The site on this DUF4304 domain-containing protein from Herbaspirillum posed a problem of mixed chemistry. Its loops exposed leucine and phenylalanine side chains that invite burial, but among them lay charges, hydroxyls and backbone groups, which need new partners once a binder displaces their water. Every effect described here was computed, not measured, by comparing how a structure prediction model scored the interfaces.

Target sequence: MIEKTKFKKIFGEVFSGSGFAKKGQRWLLPGKDAIVVVNLQKSDFAEKFYVNIGIWLRALGESEFPQENHCQIQVRLGSLFAEHVSLIDKACSLELAEQSDIDELLTILRERLVPFCRLSLTLEGLRQHAEAKLFVGALIFKQARDLLEIA

Starting binder, a 64-residue minibinder: MKLTENEKKAIKALRELANNPKYLEQLDESDVDAIATKKEVNLKDPRIRKEFLKGFRKGKKAIQ

Backbone model:
Amino acid sequence: MIEKTKFKKIFGEVFSGSGFAKKGQRWLLPGKDAIVVVNLQKSDFAEKFYVNIGIWLRALGESEFPQENHCQIQVRLGSLFAEHVSLIDKACSLELAEQSDIDELLTILRERLVPFCRLSLTLEGLRQHAEAKLFVGALIFKQARDLLEIA
Amino acid sequence: MKLTENEKKAIKALRELANNPKYLEQLDESDVDAIATKKEVNLKDPRIRKEFLKGFRKGKKAIQ
């Protein structure tokens, strides 16, 4: 019920208004210890998007504009906030999403995801996320597990 | 011998990992569920999960 281009624009406005810099299909937030990357991944099998979050740890290598799938920590929005997974999936389905679904998604992005990203800019914040079990569904490279002391 | 769509996705995901050895080198078995999620592979069926892990291990061994 929403065109791809319109969805991307509405989605991106959250991050542009929150201090992220856009590069291609990625929104980046550089910080002291990390660079956070948000992108939209189009499903290979349906007219839907997935919201991916990557966290590039500066101690583990140099990069200015890392791609999400090169980050040492990678997690999907629906895995990060699993209590909202059904809403997130529906809001990101271009054929099924209603305006109320999109409005709720934008609320989650502004009130949950953006604060998560800001706290992820320091090692201390990342360790707090790990303690809060936010990375259980994440892909985490070995060097990042060692640095953050994750099992 | 017909593969389900999920089985086709699993094979494709493992092939993509095998074709990117520097990426695969950074991963281990604790990442398998996250990898499957990113590749849209369903691992709820224990037989599929077992075969996916077997393929992952094979890929890891090949880059040693």
């Amino acid at each position: 019920m929403i065109e791809k281009t319109k969805f991307k624009k509405i989605f991106g406005e959250v991050f542009s208004g929150s201090g992220f810099a856009k590069k291609g299909q990625r929104w980046l937030l550089p910080g002291k210890d990390a660079i956070v990357v948000v992108n939209l991944q189009k499903s290979d099998f349906a007219e839907k998007f997935y919201v991916n979050i990557g966290i590039w740890l500066r101690a583990l290598g140099e990069s200015e504009f890392p791609q999400e799938n090169h980050c040492q920590i990678q997690v999907r929005l629906g895995s990060l906030f699993a209590e909202h997974v059904s809403l997130i999936d529906k809001a990101c389905s271009l054929e099924l999403a209603e305006q109320s679904d999109i409005d709720e998604l934008l609320t989650i992005l502004r009130e949950r995801l953006v604060p998560f990203c800001r706290l992820s800019l320091t090692l201390e914040g990342l360790r707090q996320h790990a303690e809060a079990k936010l990375f259980v569904g994440a892909l985490i490279f070995k060097q990042a597990r060692d640095l953050l002391e994750i099992a | 011998m017909k593969l389900t769509e999920n089985e086709k996705k699993a094979i494709k995901a493992l092939r993509e990992l095998a074709n990117n050895p520097k990426y695969l080198e950074q991963l281990d078995e604790s990442d398998v569920d996250a990898i499957a999620t990113k590749k849209e592979v369903n691992l709820k069926d224990p037989r599929i999960r077992k075969e996916f892990l077997k393929g992952f291990r094979k890929g890891k061994k090949a880059i040693q």

In the starting model, the binder's second and third helices and the loop between them lay along the target's Ala138 to Lys142, with Arg145 alongside. The end of the third helix reached the target's Glu68, Gln74 and Arg76, and the following loop met a patch formed by Ser43, Asp44, Phe45 and Tyr50.

The first mutant was D31N/N42S. The binder's Asp31, in the third helix, rested on the target's Leu139, hydrogen-bonded to the Ile140 backbone and formed a salt bridge with Arg145; Asn42, in a loop, had no lasting contact. The mutant was superior by the score, and both swaps were carried forward. Asn31 lost the salt bridge but kept the other contacts. A neutral amide may be easier to bury beside a leucine, although this pair could not apportion the credit.

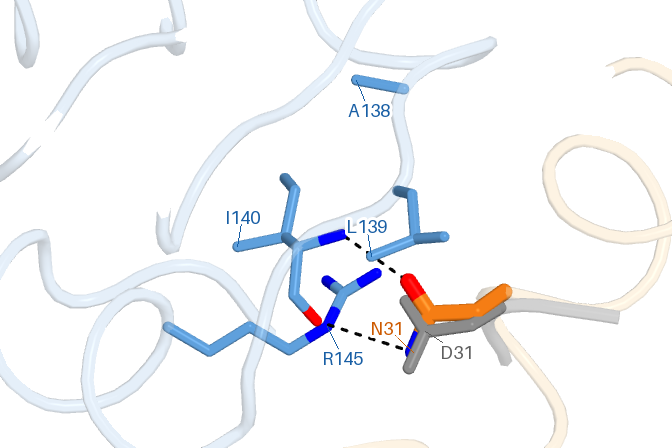
The D31N swap near the target's Ala138, Leu139, Ile140 and Arg145, with the old side chain gray, the new one orange and target residues blue. Each close-up shows one of several predicted models, with close polar atoms joined by dashes; the description keeps to bonds found in a majority of the models.

G59A added a methyl group to the binder's fourth helix, where glycine had no steady partner on the target. The score was essentially unchanged, and the swap was not kept. Alanine generally suits a helix better, but it made no lasting contact either.

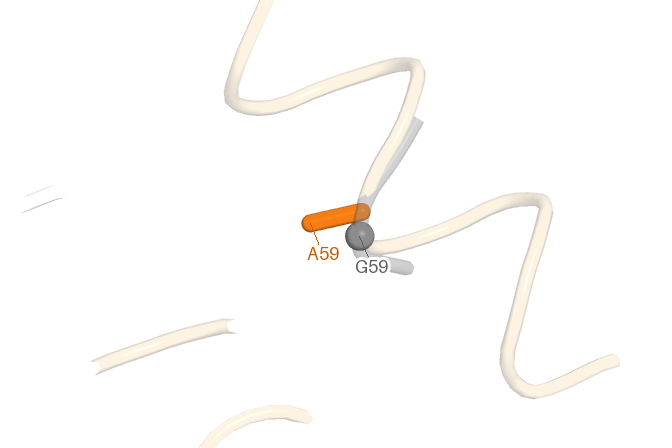
The G59A swap, with no target residue close enough to draw.

D28N/E40Y altered two binder loop residues. Asp28 only grazed the target's Lys142 and Arg145. Glu40 hydrogen-bonded to the target's Ser43, Tyr50 and Asp44 backbone and lay against Phe45, despite the nearby negative charge of Asp44. This mutant proved far inferior to the best design so far, and the model could not place it reliably. A bulky ring might not fit the glutamate's polar niche, but either swap could have contributed.

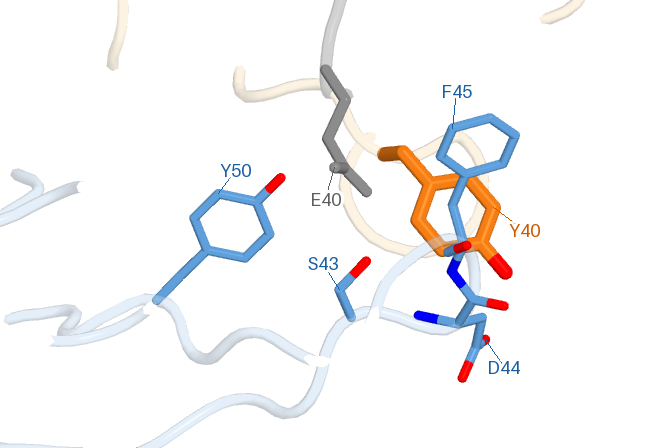
The E40Y swap with the target's Ser43, Asp44, Phe45 and Tyr50.

Q26Y put an aromatic ring in the binder's second helix, where Gln26 leaned on the target's Phe141 and shared a main-chain hydrogen bond with Lys142. By the score it was inferior. Tyrosine preserved both interactions and also reached Gln143, so the contacts did not explain the decline.

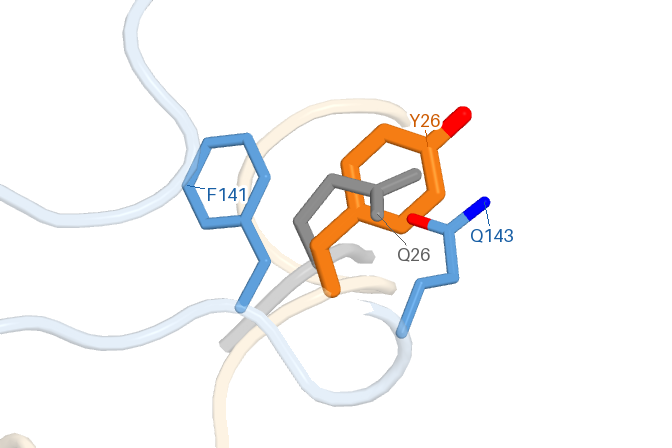
The Q26Y swap beside the target's Phe141 and Gln143.

E40Q removed the charge, while keeping the shape, of the binder glutamate held among the target's Ser43, Asp44 and Tyr50. The result was far inferior. Gln40 still bonded to Ser43 and Tyr50 but lost the bond to the Asp44 backbone and the close fit against Ser43. The carboxylate's strength as a hydrogen-bond acceptor apparently outweighed any repulsion from Asp44.

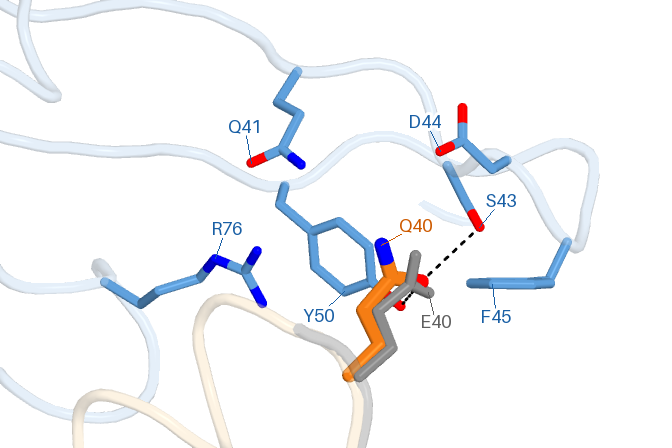
The E40Q swap amid the target's Gln41, Ser43, Asp44, Phe45, Tyr50 and Arg76.

Q26E/K39I replaced the binder glutamine over the target's Phe141 and a third-helix lysine that brushed Phe45. The score marked this pair as much inferior. Glu26 added hydrogen bonds to the target backbone at Lys142 and Gln143, and the binder's Tyr23 found Asn69 and Gln74, while Ile39 made no steady contact. However, the binder's Ser30 let go of the target's Arg145, and Asn31 left Leu139, suggesting that the new bonds came at the expense of the third helix's seating.

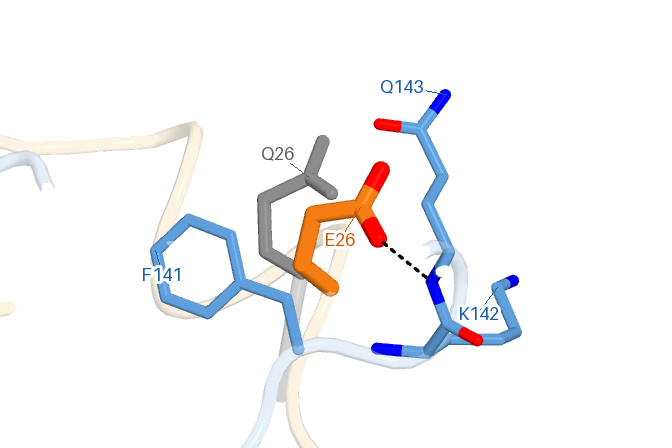
The Q26E swap with the target's Phe141, Lys142 and Gln143.

Q26T tried a short, branched side chain in place of the glutamine that met the target's Phe141 and Lys142. It came out far inferior to the best design so far, although threonine retained both contacts. Branching at the beta carbon is unfavorable in helices and may have strained this one.

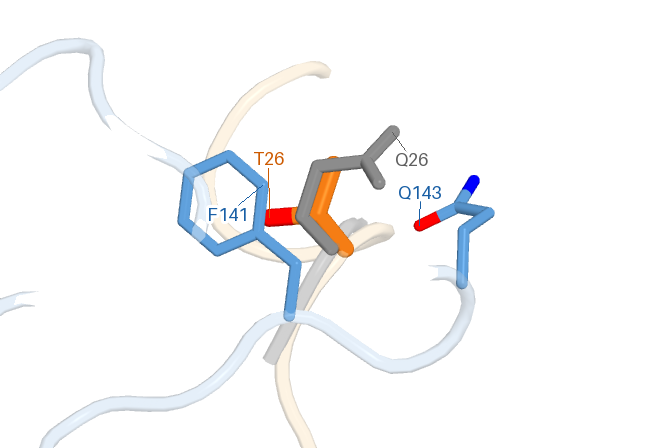
The Q26T swap near the target's Phe141 and Gln143.

I35T/K38L changed the binder's third helix. Ile35 lay at the fringe of the target's Leu139, while Lys38 formed a salt bridge with Glu68 and a hydrogen bond with Gln74. The mutant was greatly inferior, with no dependable binding arrangement predicted. Leucine can supply neither of lysine's polar interactions, which made it the likelier cause, though it was never tested alone.

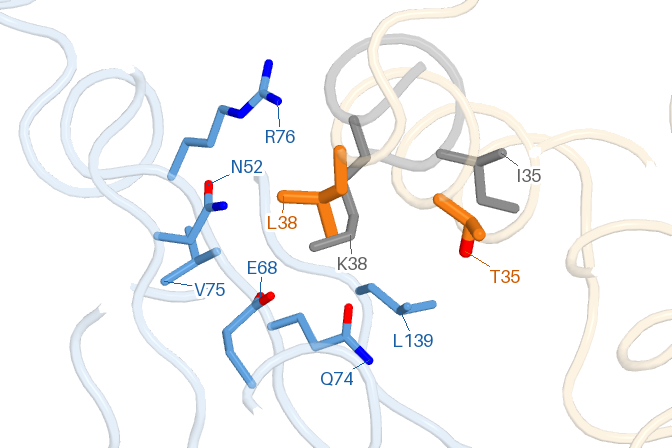
The K38L and I35T swaps with the target's Asn52, Glu68, Gln74, Val75, Arg76 and Leu139.

Q26I offered the target's Phe141 a purely hydrocarbon neighbor in place of glutamine. By the score, isoleucine was inferior by a wide margin. It too kept the Phe141 contact and the main-chain bond to Lys142. Since polar threonine and nonpolar isoleucine fared alike, their shared branching seemed a better explanation than polarity.

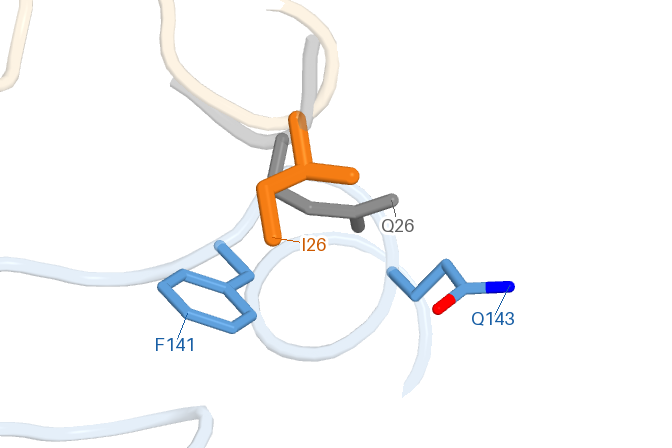
The Q26I swap beside the target's Phe141 and Gln143.

E40N shortened and neutralized the binder side chain that spanned the target's Ser43, Asp44, Phe45 and Tyr50. This mutant scored as inferior. Asn40 held Tyr50 and found Arg76 but lost the target's Ser43 to Phe45 loop, probably for lack of reach. Elsewhere, the binder's Gln26 picked up the target's Gln143. These new contacts may have made asparagine less costly than glutamine.

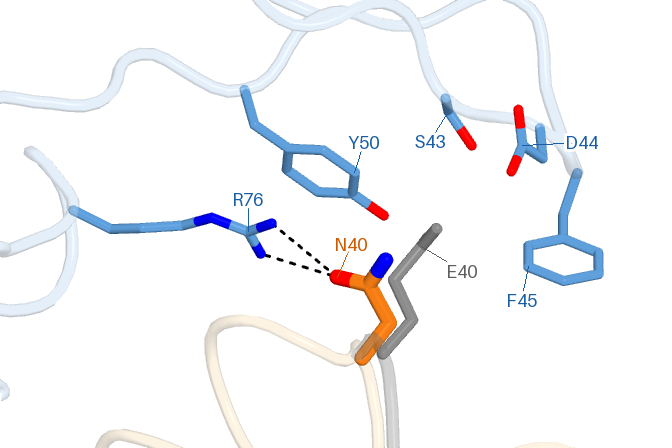
The E40N swap with the target's Ser43, Asp44, Phe45, Tyr50 and Arg76.

Q26N/L27I trimmed the binder glutamine on the target's Phe141 and reshaped the adjoining loop leucine, which touched both Leu139 and Phe141. Together they were inferior to the best design so far. Both new residues kept the old partners, and the binder's Lys12 even gained a salt bridge with the target's Asp44, leaving no obvious cause among the contacts.

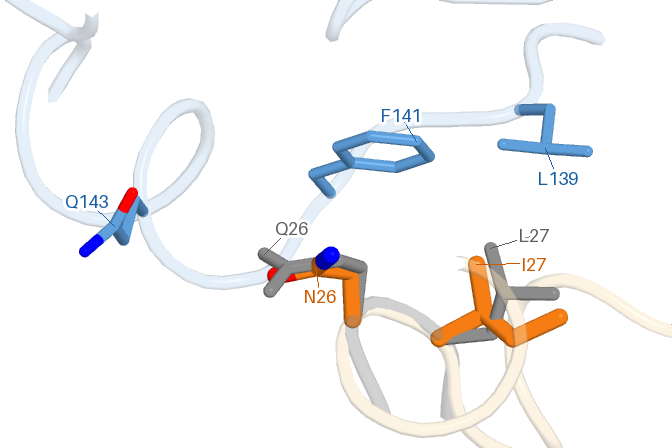
The Q26N and L27I swaps against the target's Leu139, Phe141 and Gln143.

L27F enlarged the binder leucine lying against the target's Leu139 and Phe141. The score rated it far inferior. Phenylalanine touched both, and the binder's Ile35 settled against Leu139, but Asn31 lost its hold on Leu139 and the Ile140 backbone. The ring probably crowded its neighbor out of position.

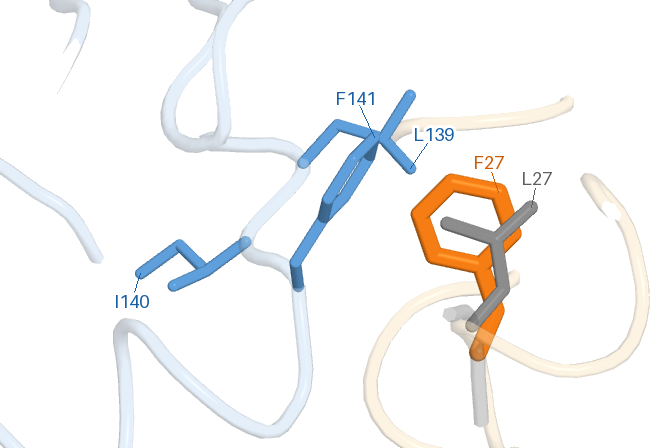
The L27F swap with the target's Leu139, Ile140 and Phe141.

Y23V/E40L placed aliphatic residues at the binder's second-helix tyrosine, which lay on the target's Phe141, and at the glutamate bonded to Ser43, Asp44 and Tyr50. The combination was inferior. Val23 still reached Phe141, and the binder's Gln26 gained Gln143. Leu40 covered the target's Phe45 and Tyr50 but could make none of the glutamate's hydrogen bonds, a loss that may have masked any benefit from valine.

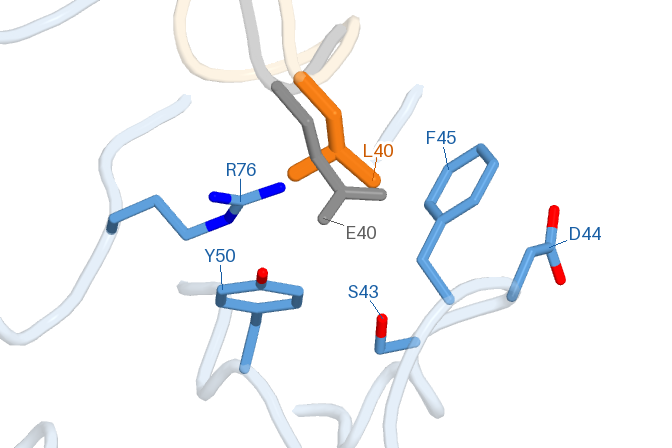
The E40L swap among the target's Ser43, Asp44, Phe45, Tyr50 and Arg76.

L27V/K39A shrank the binder leucine bridging the target's Leu139 and Phe141, along with the lysine that skimmed Phe45. This mutant was inferior by the score. Ala39 remained marginal, whereas Val27 touched only Phe141, and the binder's Ala34 came away from the target's Ala138. Valine was plausibly too short to span the hydrophobic patch.

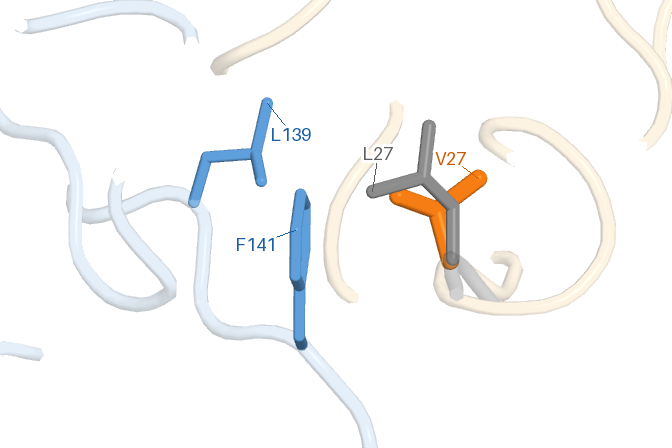
The L27V swap near the target's Leu139 and Phe141.

Y23I, on its own, exchanged the binder ring resting on the target's Phe141 for a branched aliphatic group. The mutant was superior and became the best design so far, adding Ile23 to Asn31 and Ser42. Isoleucine kept the Phe141 contact, while the binder's Gln26 now lay against the target's Gln143 and hydrogen-bonded to its backbone. A more compact side chain may have let the helix settle closer. The Gln143 contacts had also appeared in inferior mutants, so they were no guarantee by themselves.

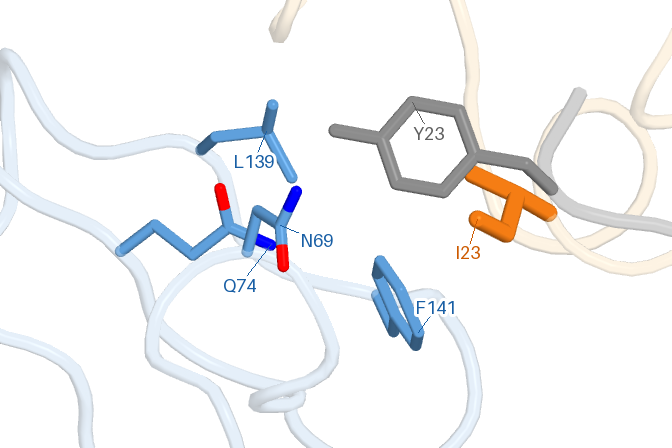
The Y23I swap with the target's Asn69, Gln74, Leu139 and Phe141.

N31D restored the original aspartate where the binder's Asn31 touched the target's Leu139 and bonded to the Ile140 backbone. The reversal was inferior to the best design so far. The backbone bond survived and the Arg145 salt bridge returned, but the Leu139 contact disappeared. With Ser42 unchanged, this isolated a preference for asparagine, perhaps because the salt bridge did not repay the cost of partly burying a charge.

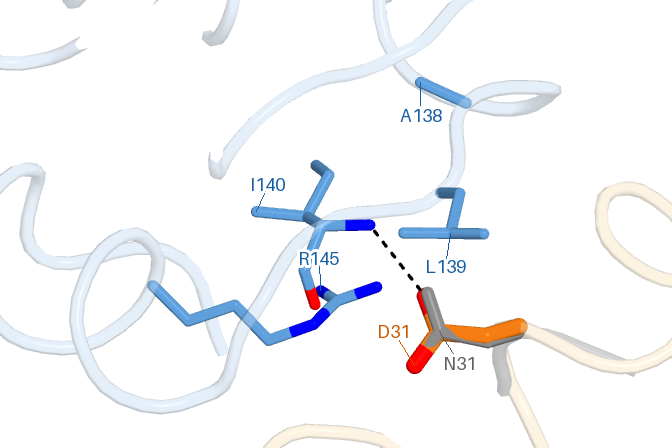
The N31D swap beside the target's Ala138, Leu139, Ile140 and Arg145.

Q26N/N31F replaced two binder amides: Gln26, now engaging the target's Phe141 through Gln143, and Asn31, at Leu139 and Ile140. A far inferior score followed. Asn26 bonded to Gln143 but lost the bonds to the target backbone, and Phe31 covered Leu139 and Phe141 without bonding to Ile140. The binder's Ser30 also lost the target's Arg145, and Thr37 its packing against Arg76. Extra hydrophobic surface seemed a poor trade for these interactions.

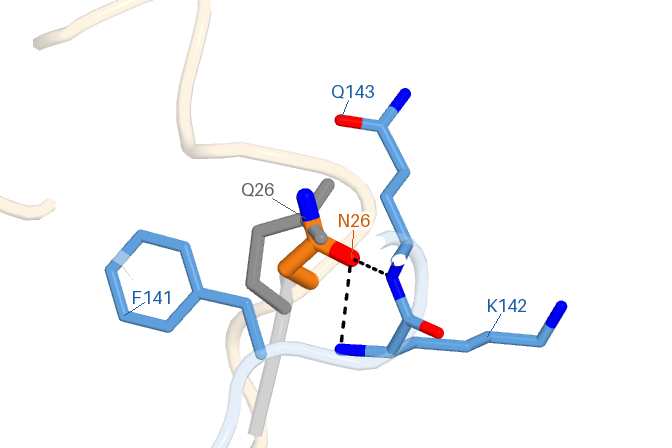
The Q26N swap with the target's Phe141, Lys142 and Gln143.

A34V added bulk where the binder's third helix lay against the target's Ala138 and Leu139. Valine was far inferior by the score. It kept only Leu139, and although the binder's Ile35 joined it there, the binder's Ile23, Ser30 and Thr37 lost contacts with Phe141, Arg145 and Arg76, respectively. Such scattered losses suggested that valine propped the helix away from a tight surface.

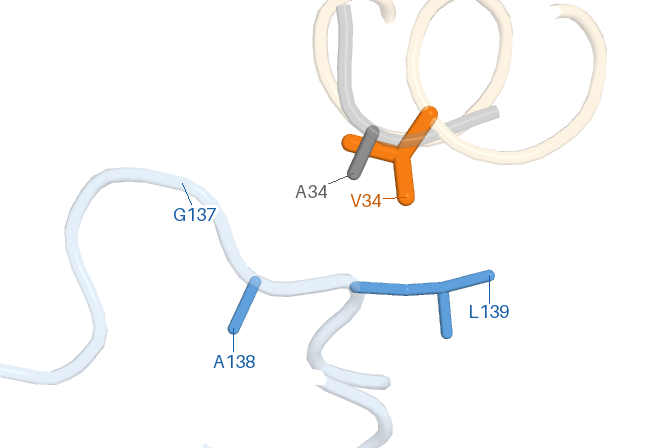
The A34V swap against the target's Gly137, Ala138 and Leu139.

Q26E/N31K put opposite charges at the two binder amides that hydrogen-bonded to the target backbone at Gln143 and Ile140. This mutant was far inferior, and its position on the target was too uncertain to interpret. Lysine near the target's Arg145 might be repelled, but Glu26 had also featured in an earlier poor result, so neither could be singled out.

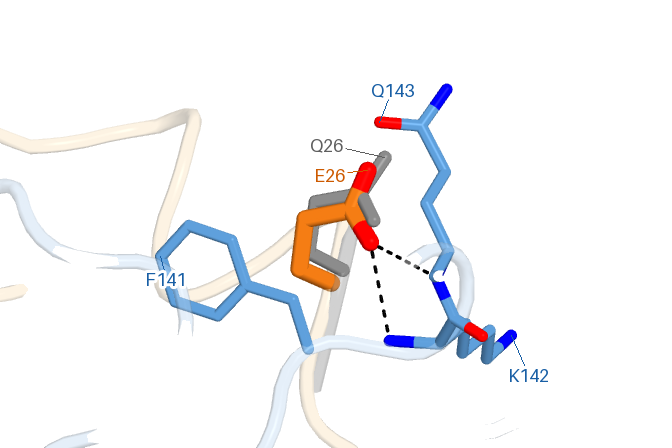
The Q26E swap near the target's Phe141, Lys142 and Gln143.

The best design overall was Y23I/D31N/N42S, far superior to the start by the score and with a confidently predicted interface.

Final sequence: MKLTENEKKAIKALRELANNPKILEQLDESNVDAIATKKEVSLKDPRIRKEFLKGFRKGKKAIQ

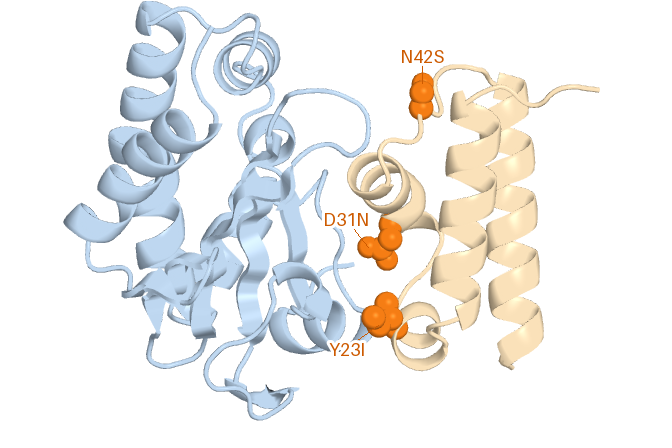
The final complex, with the target pale blue, the binder pale orange and side chains that differ from the start as orange spheres.

Taken together, the predictions favored closely fitted aliphatic residues on the target's Ala138, Leu139 and Phe141: isoleucine at binder position 23, leucine at 27 and alanine at 34. Along the backbone of that loop they favored neutral amides, glutamine at binder position 26 and asparagine at 31, with Ser30 bonding to the target's Arg145. At the other end, they favored glutamate at binder position 40 for the target's Ser43, Asp44 backbone and Tyr50 and, on weaker evidence, lysine at 38 for Glu68 and Gln74. The swaps to avoid, by these predictions, were added bulk at binder positions 27 or 34, beta branching at 26, a charge at 31 and loss of the carboxylate at 40, even when they brought new contacts.